# Minibinder contacts with a YprB ribonuclease H-like protein

The target is a YprB ribonuclease H-like domain-containing protein from the Patescibacteria group.

Target sequence: MAGKEVVLDIETANTFQEVGAYDHSKLVISVIGCYFYETDEYKAYETHELADLWPRLERCDRIIGYNTKGFDLPVMNNYYPGNFLTFSNLDIMEEIERSLGHRLKLDDVASACLGYGKTGHGLQAVEWWKQGKKDEVKKYCLDDVRVTKELYEYGLKYQALAYADRLGGRKGIPVDFVHKAAEKATINLTMPF

Starting binder: MEELVKELLQFFEDRGYDYSESDARAFFGQDGVAEKTFEKFGDEDEAKEMLFYFAIEFIENMN

The predicted pose of the binder on its target:
Amino acid sequence: MAGKEVVLDIETANTFQEVGAYDHSKLVISVIGCYFYETDEYKAYETHELADLWPRLERCDRIIGYNTKGFDLPVMNNYYPGNFLTFSNLDIMEEIERSLGHRLKLDDVASACLGYGKTGHGLQAVEWWKQGKKDEVKKYCLDDVRVTKELYEYGLKYQALAYADRLGGRKGIPVDFVHKAAEKATINLTMPF
Amino acid sequence: MEELVKELLQFFEDRGYDYSESDARAFFGQDGVAEKTFEKFGDEDEAKEMLFYFAIEFIENMN
């Protein structure tokens, strides 16, 4: 592992249901939670702190998340002049879908792989944010980052994830999380200006 | 009502979401969620599609 990968997850202050449209441009970020392998650090960012986050993401080797291409990155693009979808990304849900032909909830995969799942859900975080309970939102967000990080490490170690099928049987999901491009492929294509 | 649950489960299967009937029922258990969505959109097919995307959001936020 190159040591510059970042695991992230966002929380929003509203939902598609509340805005009455399936439109990422109408969502407002409350918190972005990150784990940085380079510094072994968990950190949560509010929107007024995003100027501190962007350079760290621009320098990272790969963004890692769960459904980040379908949700987090499109919402984050509302705050960023570039396009995070052009960054090197590992979307664990995308890799599951590529392997199985269908999507799974993070909690189903995490519980089968790790023996535990999420400690809450995103609608609780939206409620907490509306109540001004920012510390609870940050804690929830960073707990999801930790779960995602541990799931990523599980998939690296075993070259597979697992889930419980509808009959209760444990099924394997072959995956390949190894970051091929970070192994010295294209340094002259990512000029830091 | 029961028809919307069946349609959402078909939507899950058609779009490759391995999400359960209990997930679908938890979404529809929200007070007036279907009625409010149908009131907002004039086209019934558009309203139903939006309702199902809201269900996906709800269920995935339980992850």

All structures and binding effects here are model predictions, and experiments might show otherwise.

## The binder's 16–19 loop and helix 4

Step 1. Probably, G16S, M62L and N63H leave the binder holding the target less tightly. In the starting baseline, Gly16 forms a backbone hydrogen bond with target Arg103, while Met62 and Asn63 rest against target His121 and Lys105. The variant has no reliable pose to show which mutation matters, and is set aside.

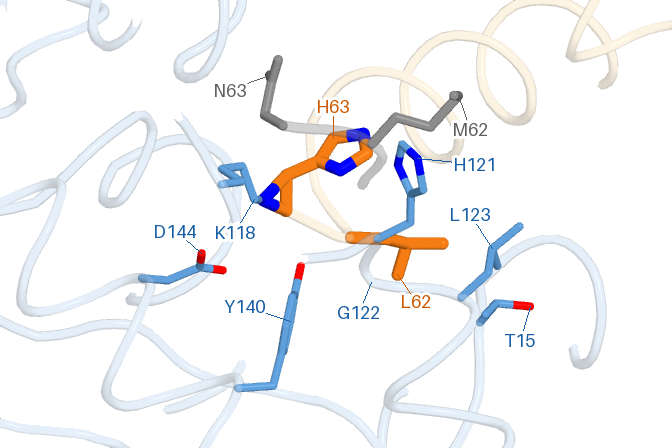
N63H and M62L near target His121, Gly122 and Leu123, with old side chains gray, new ones orange and target residues blue. Throughout, dashed lines are the polar contacts of just the one model drawn; the text goes by what most predictions agree on, which may be fewer bonds.

Step 2. Under the G16N and D18A variant, interaction with the target is predicted to be disfavoured. Binder Asp18 normally lies against target His102 and Leu104, pairs its backbone with Arg103 and forms a salt bridge with Arg166. Alanine cannot supply that charge, a plausible cost, although the pose is uncertain and Asn16 may contribute.

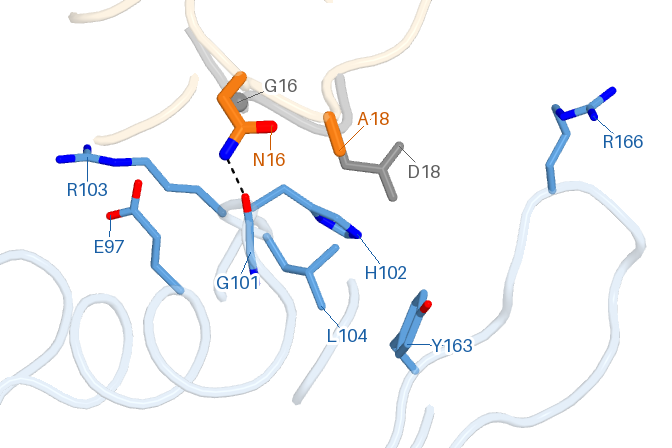
D18A and G16N near target His102, Arg103, Leu104 and Arg166.

Step 3. It would seem that Q30E, F54Q and E57G leave predicted affinity much lower. Binder Gln30 hydrogen-bonds to target Gln17, Phe54 covers target Phe16, Gln17, Gly20 and Ala21, and Glu57 bonds to the backbone of target Phe16 and Gln17. No dependable pose remains. Removing both the ring and the carboxylate likely strips this patch of its partners, and glycine may also weaken the helix.

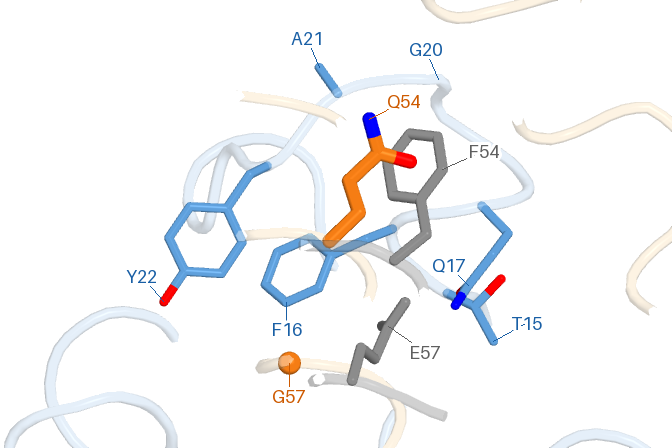
F54Q and E57G beside target Phe16, Gln17, Gly20 and Ala21.

## The binder's C-terminal segment

Step 4. The N61K and N63Y variant's modelled grip on the target is tighter than before. Binder Lys61 keeps the backbone bond with target Gly122 and adds packing against Thr15, Gly122 and Leu123. Binder Tyr63 still meets target Lys105 and gains a backbone bond with Asp107, while binder Met62 now reaches target Leu123. The larger side chains appear to seat this end more fully, and both enter the baseline.

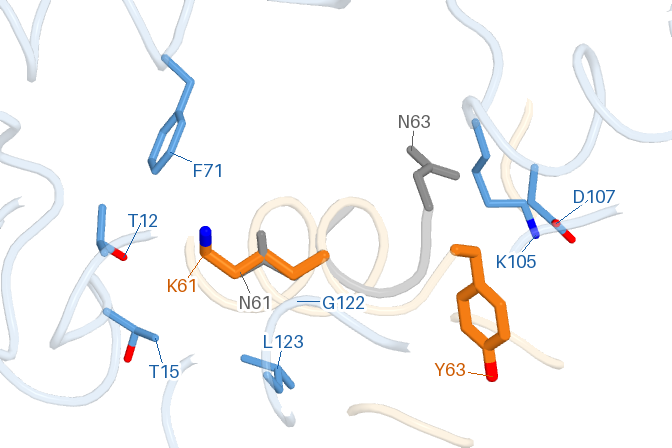
N61K and N63Y with target Thr15, Lys105, Asp107, Gly122 and Leu123.

Step 5. Y53H, F54Y and M62T are evaluated together for their effect on binding, and the computed call is favorable. Binder His53 retains contact with target Tyr22. Tyr54 keeps target Phe16 and Gln17 but leaves Gly20 and Ala21, and Thr62 keeps only its packing on target His121.

Elsewhere, binder Met50 reaches target Ala21, binder Glu60 bonds to target Asn67 and Lys118, and binder Gln30 loses its bond. Since the mutated residues shed contacts, the benefit may come from a resettling of helix 4. All three are carried forward.

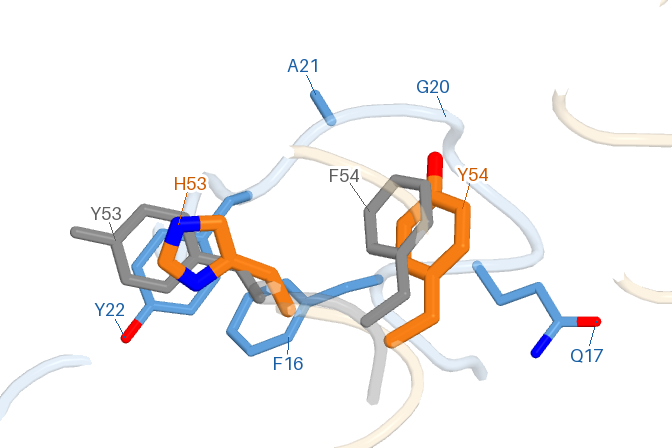
F54Y and Y53H facing target Phe16, Gln17 and Tyr22.

## The binder's 16–19 loop and its surroundings

Step 6. Note on F11K, G16S and G29A: predicted binding goes up sharply. Binder Ser16 preserves the backbone bond with target Arg103 and adds packing against His102. Positions 11 and 29 make no lasting target contact before or after, so any effect there is probably indirect; alanine, for example, suits a helix better than glycine. G16S also belongs to the unfavorable set in step 1, so it cannot simply take the credit. The trio joins the baseline.

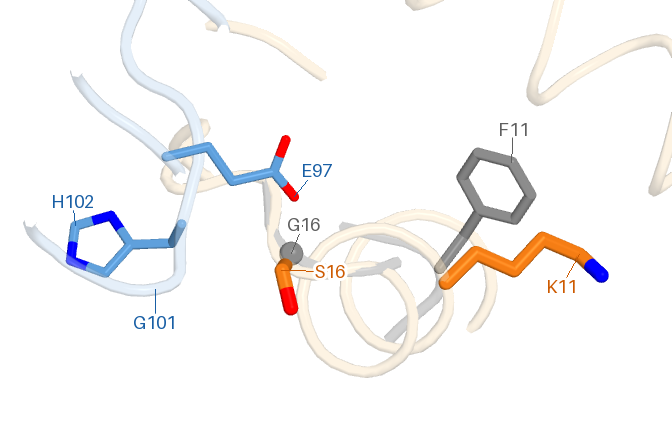
G16S and F11K, with target Glu97, Gly101 and His102.

Step 7. Probably, S16T, Y17M and Y54D leave the binder holding the target far less tightly, and its placement becomes uncertain. Binder Tyr17 both packs against and hydrogen-bonds to target Arg103, a combination methionine is poorly equipped to reproduce. Asp54 puts a charge where a ring meets target Phe16. Either could be costly, as could branching at position 16.

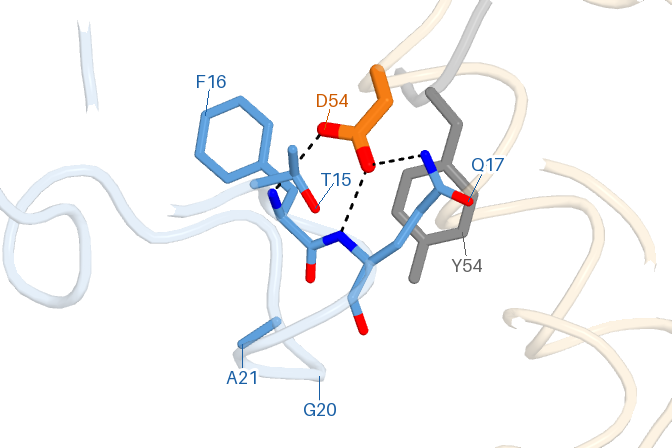
Y54D beside target Phe16 and Gln17.

Step 8. Under the Y19F, H53M and E60A variant, interaction is expected to be strongly disfavoured. In the baseline, binder Tyr19 lies against target Leu104 and Lys105, His53 against target Tyr22, and Glu60 bonds to target Asn67. The mutations remove a hydroxyl, a ring and a carboxylate, but without a trustworthy pose their effects cannot be separated.

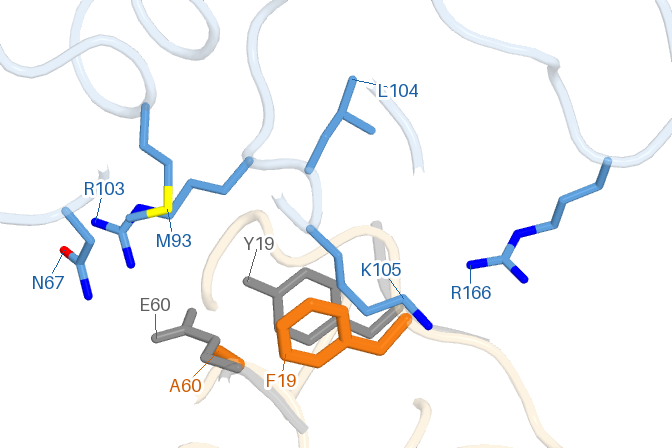
Y19F and E60A near target Asn67, Leu104 and Lys105.

## Along the binder's helix 4

Step 9. It would seem that F41M and K61A leave computed affinity lower. Binder residue 41 only grazes target Gly20 in either form. Ala61 gives up lysine's packing on target Gly122 and Leu123 and trades a backbone bond to Lys118 for one to Tyr140. Losing the long side chain is the likelier cause.

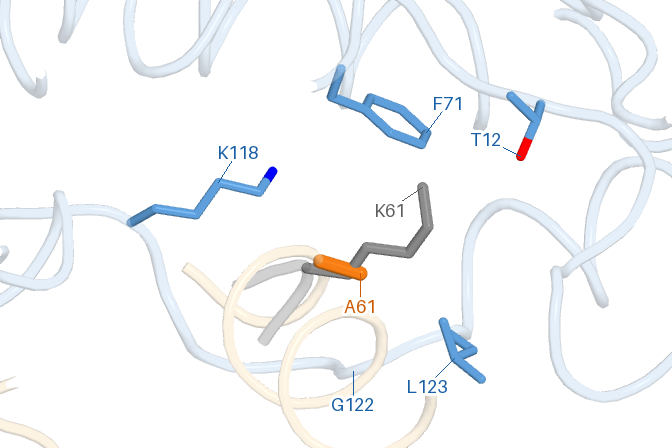
K61A with target Lys118, Gly122 and Leu123.

Step 10. The Y17L, Y19H and E57L variant's predicted grip is far looser than before, with no well-defined pose. Leucine can make neither binder Tyr17's side-chain bond to target Arg103 nor binder Glu57's bonds to the target backbone, and His19 offers target Leu104 a smaller ring. Two separate patches are probably disturbed at once.

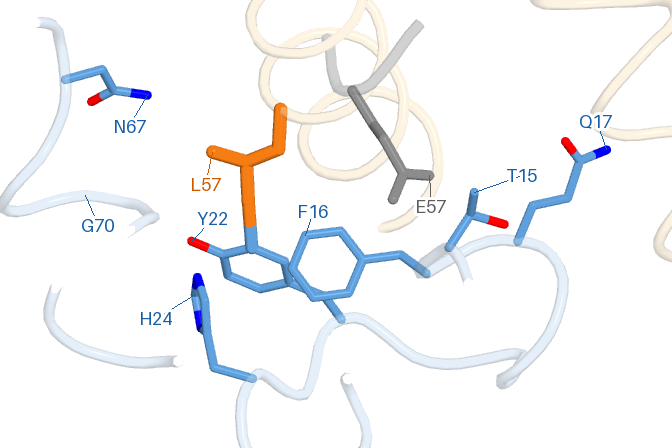
E57L beside target Thr15, Phe16 and Gln17.

Step 11. F41N and E60K are evaluated together, and the computed call is strongly unfavorable. Binder Asn41 makes no lasting contact. Lys60 packs against target Asn67 and Met93 and makes a backbone bond to Lys118, but the hydrogen bond to Asn67 is gone.

Binder Tyr19 also leaves target Leu104, and Lys61 loses its bond to target Lys118. New contacts from binder Arg15, Tyr54 and Lys61 evidently do not compensate. Together with step 8, this suggests that position 60 prefers a hydrogen-bond acceptor.

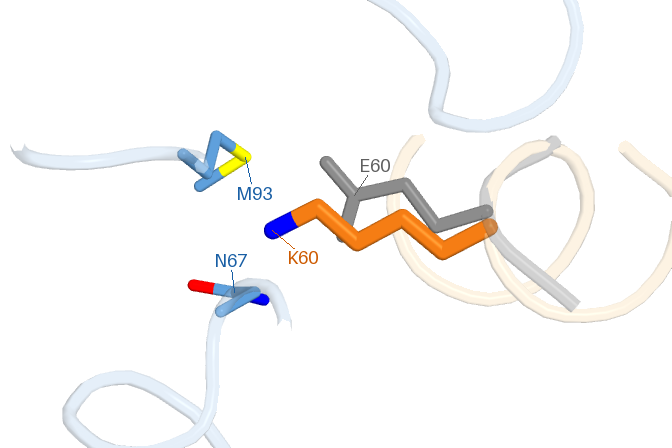
E60K against target Asn67 and Met93.

Step 12. Note on Y54A and T62I: predicted binding goes down steeply, and the binder cannot be placed with confidence. Ala54 lacks the ring that covers target Phe16 and Gln17, while Ile62 adds bulk where threonine meets target Gly122. As in steps 3 and 7, loss of the ring at 54 accompanies a large drop, though never in isolation.

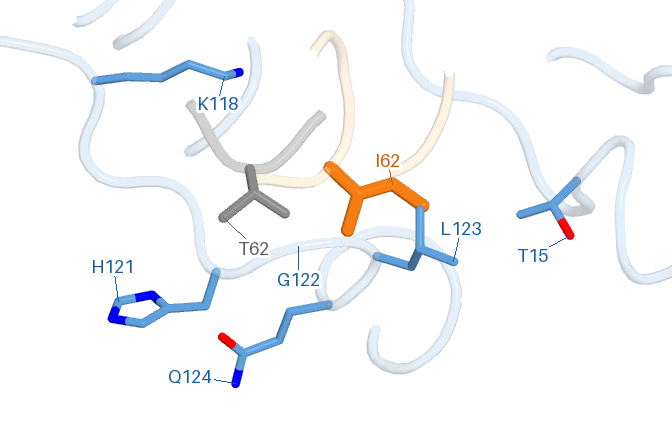
T62I, laid onto the baseline's pose, near target His121, Gly122 and Leu123.

Step 13. Probably, S16G, K61N and T62M leave the binder holding the target much less tightly. All three restore starting residues. Binder Gly16 keeps its bond with target Arg103 but loses His102. Asn61 makes only a backbone bond with target Gly122, Met62 finds no stable partner, and Tyr63 loses its bond with target Asp107. The binder's C-terminal end appears to loosen.

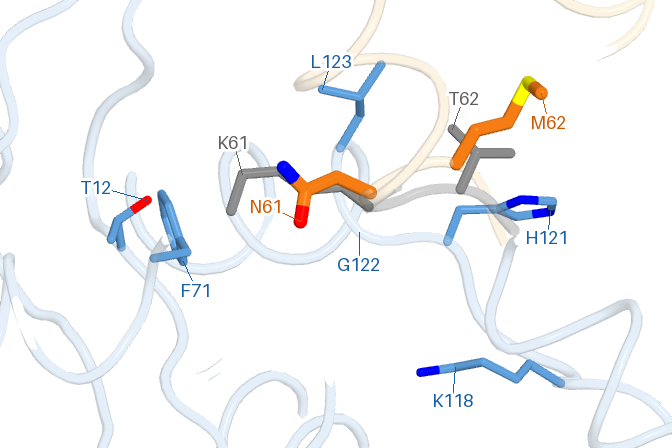
K61N and T62M near target Lys118, His121, Gly122 and Leu123.

Step 14. Under the Y54W, K61N and T62M variant, interaction is predicted to be strongly disfavoured. Binder Trp54 keeps target Phe16 and Gln17 and adds Gly20. Asn61 again lacks lysine's packing, Met62 shifts to target Phe71, and Tyr63 loses both target Lys105 and Asp107. The pair shared with step 13 is the likely liability, leaving tryptophan's own effect unresolved.

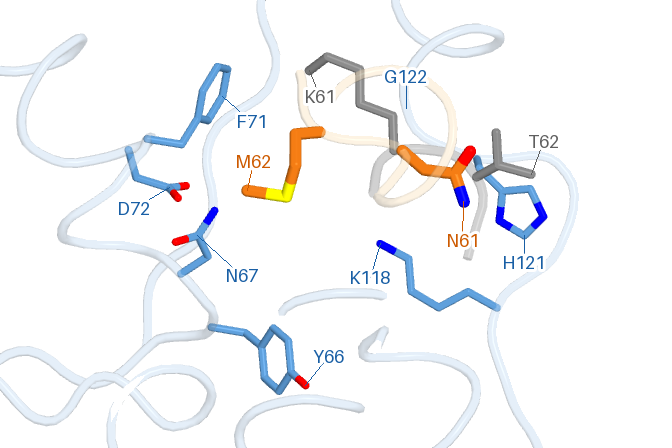
K61N and T62M near target Phe71, His121 and Gly122.

## Around target Lys105 and Gly20

Step 15. It would seem that D23E, V33I and Y63M leave modelled affinity far lower. Binder Glu23 retains the salt bridge with target Lys105 but loses its packing there and approaches target Asp108, a like charge. Met63 packs on and bonds to target Lys105 but loses the bond with Asp107. Binder Glu60 and Lys61 also lose their bonds to target Asn67 and Lys118. Repulsion and these losses plausibly outweigh closer packing by Ile33 on target Gln17 and Thr62 on target Leu123.

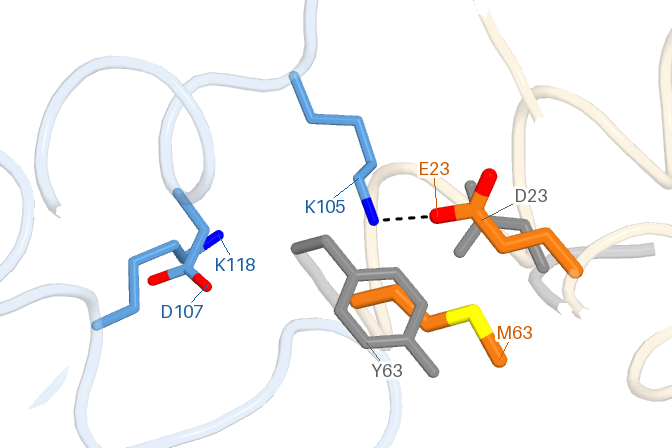
Y63M and D23E around target Lys105 and Asp107.

Step 16. The R15K, F41Y and I59V variant's computed grip is looser than before. Binder residue 15 has no persistent contact either way, Tyr41 gains a hydrogen bond to the backbone of target Gly20, and Val59 still meets target Lys105. Binder Thr62 gains target His121, while Lys61 loses target Leu123. These small shifts do not clearly explain the decline.

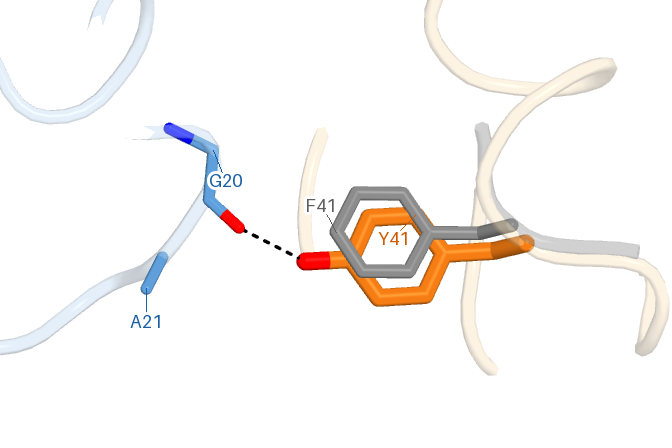
F41Y beside target Gly20 and Ala21.

## The whole interface

The best design overall is the baseline from step 6, carrying F11K, G16S, G29A, Y53H, F54Y, N61K, M62T and N63Y. It is predicted to bind far better than the start, with a confidently modelled interface.

Final binder: MEELVKELLQKFEDRSYDYSESDARAFFAQDGVAEKTFEKFGDEDEAKEMLFHYAIEFIEKTY

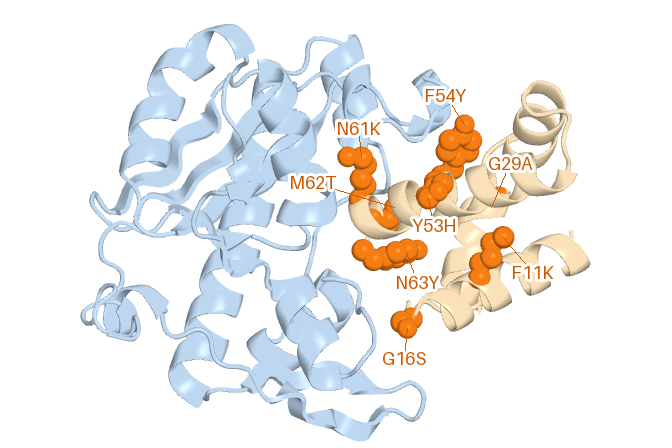
The final complex, with the target pale blue, the binder pale orange and side chains that differ from the start as orange spheres.

Because mutations come in groups, each positional preference is an inference. Along target residues 102–105, the predictions favor a binder loop that pairs its backbone with Arg103 and presents a small serine at 16 and tyrosines at 17 and 19. They also favor aspartates at 18 and 23, which form salt bridges with target Arg166 and Lys105.

On helix 4, they favor rings at 53 and 54 against target Tyr22 and Phe16, and glutamates at 57 and 60 to accept hydrogen bonds from the target's Phe16–Gln17 backbone and Asn67. At the binder's end, a long lysine at 61 and a compact threonine at 62 suit the target's Gly122–Leu123 loop, with Tyr63 against target Lys105 and Asp107.

The predictions argue against removing the ring at 54, shortening residue 61, replacing the interface carboxylates with neutral or positive groups, or extending an acid toward target Asp108. Extra contacts at the rim do not appear to repay losses at these central positions.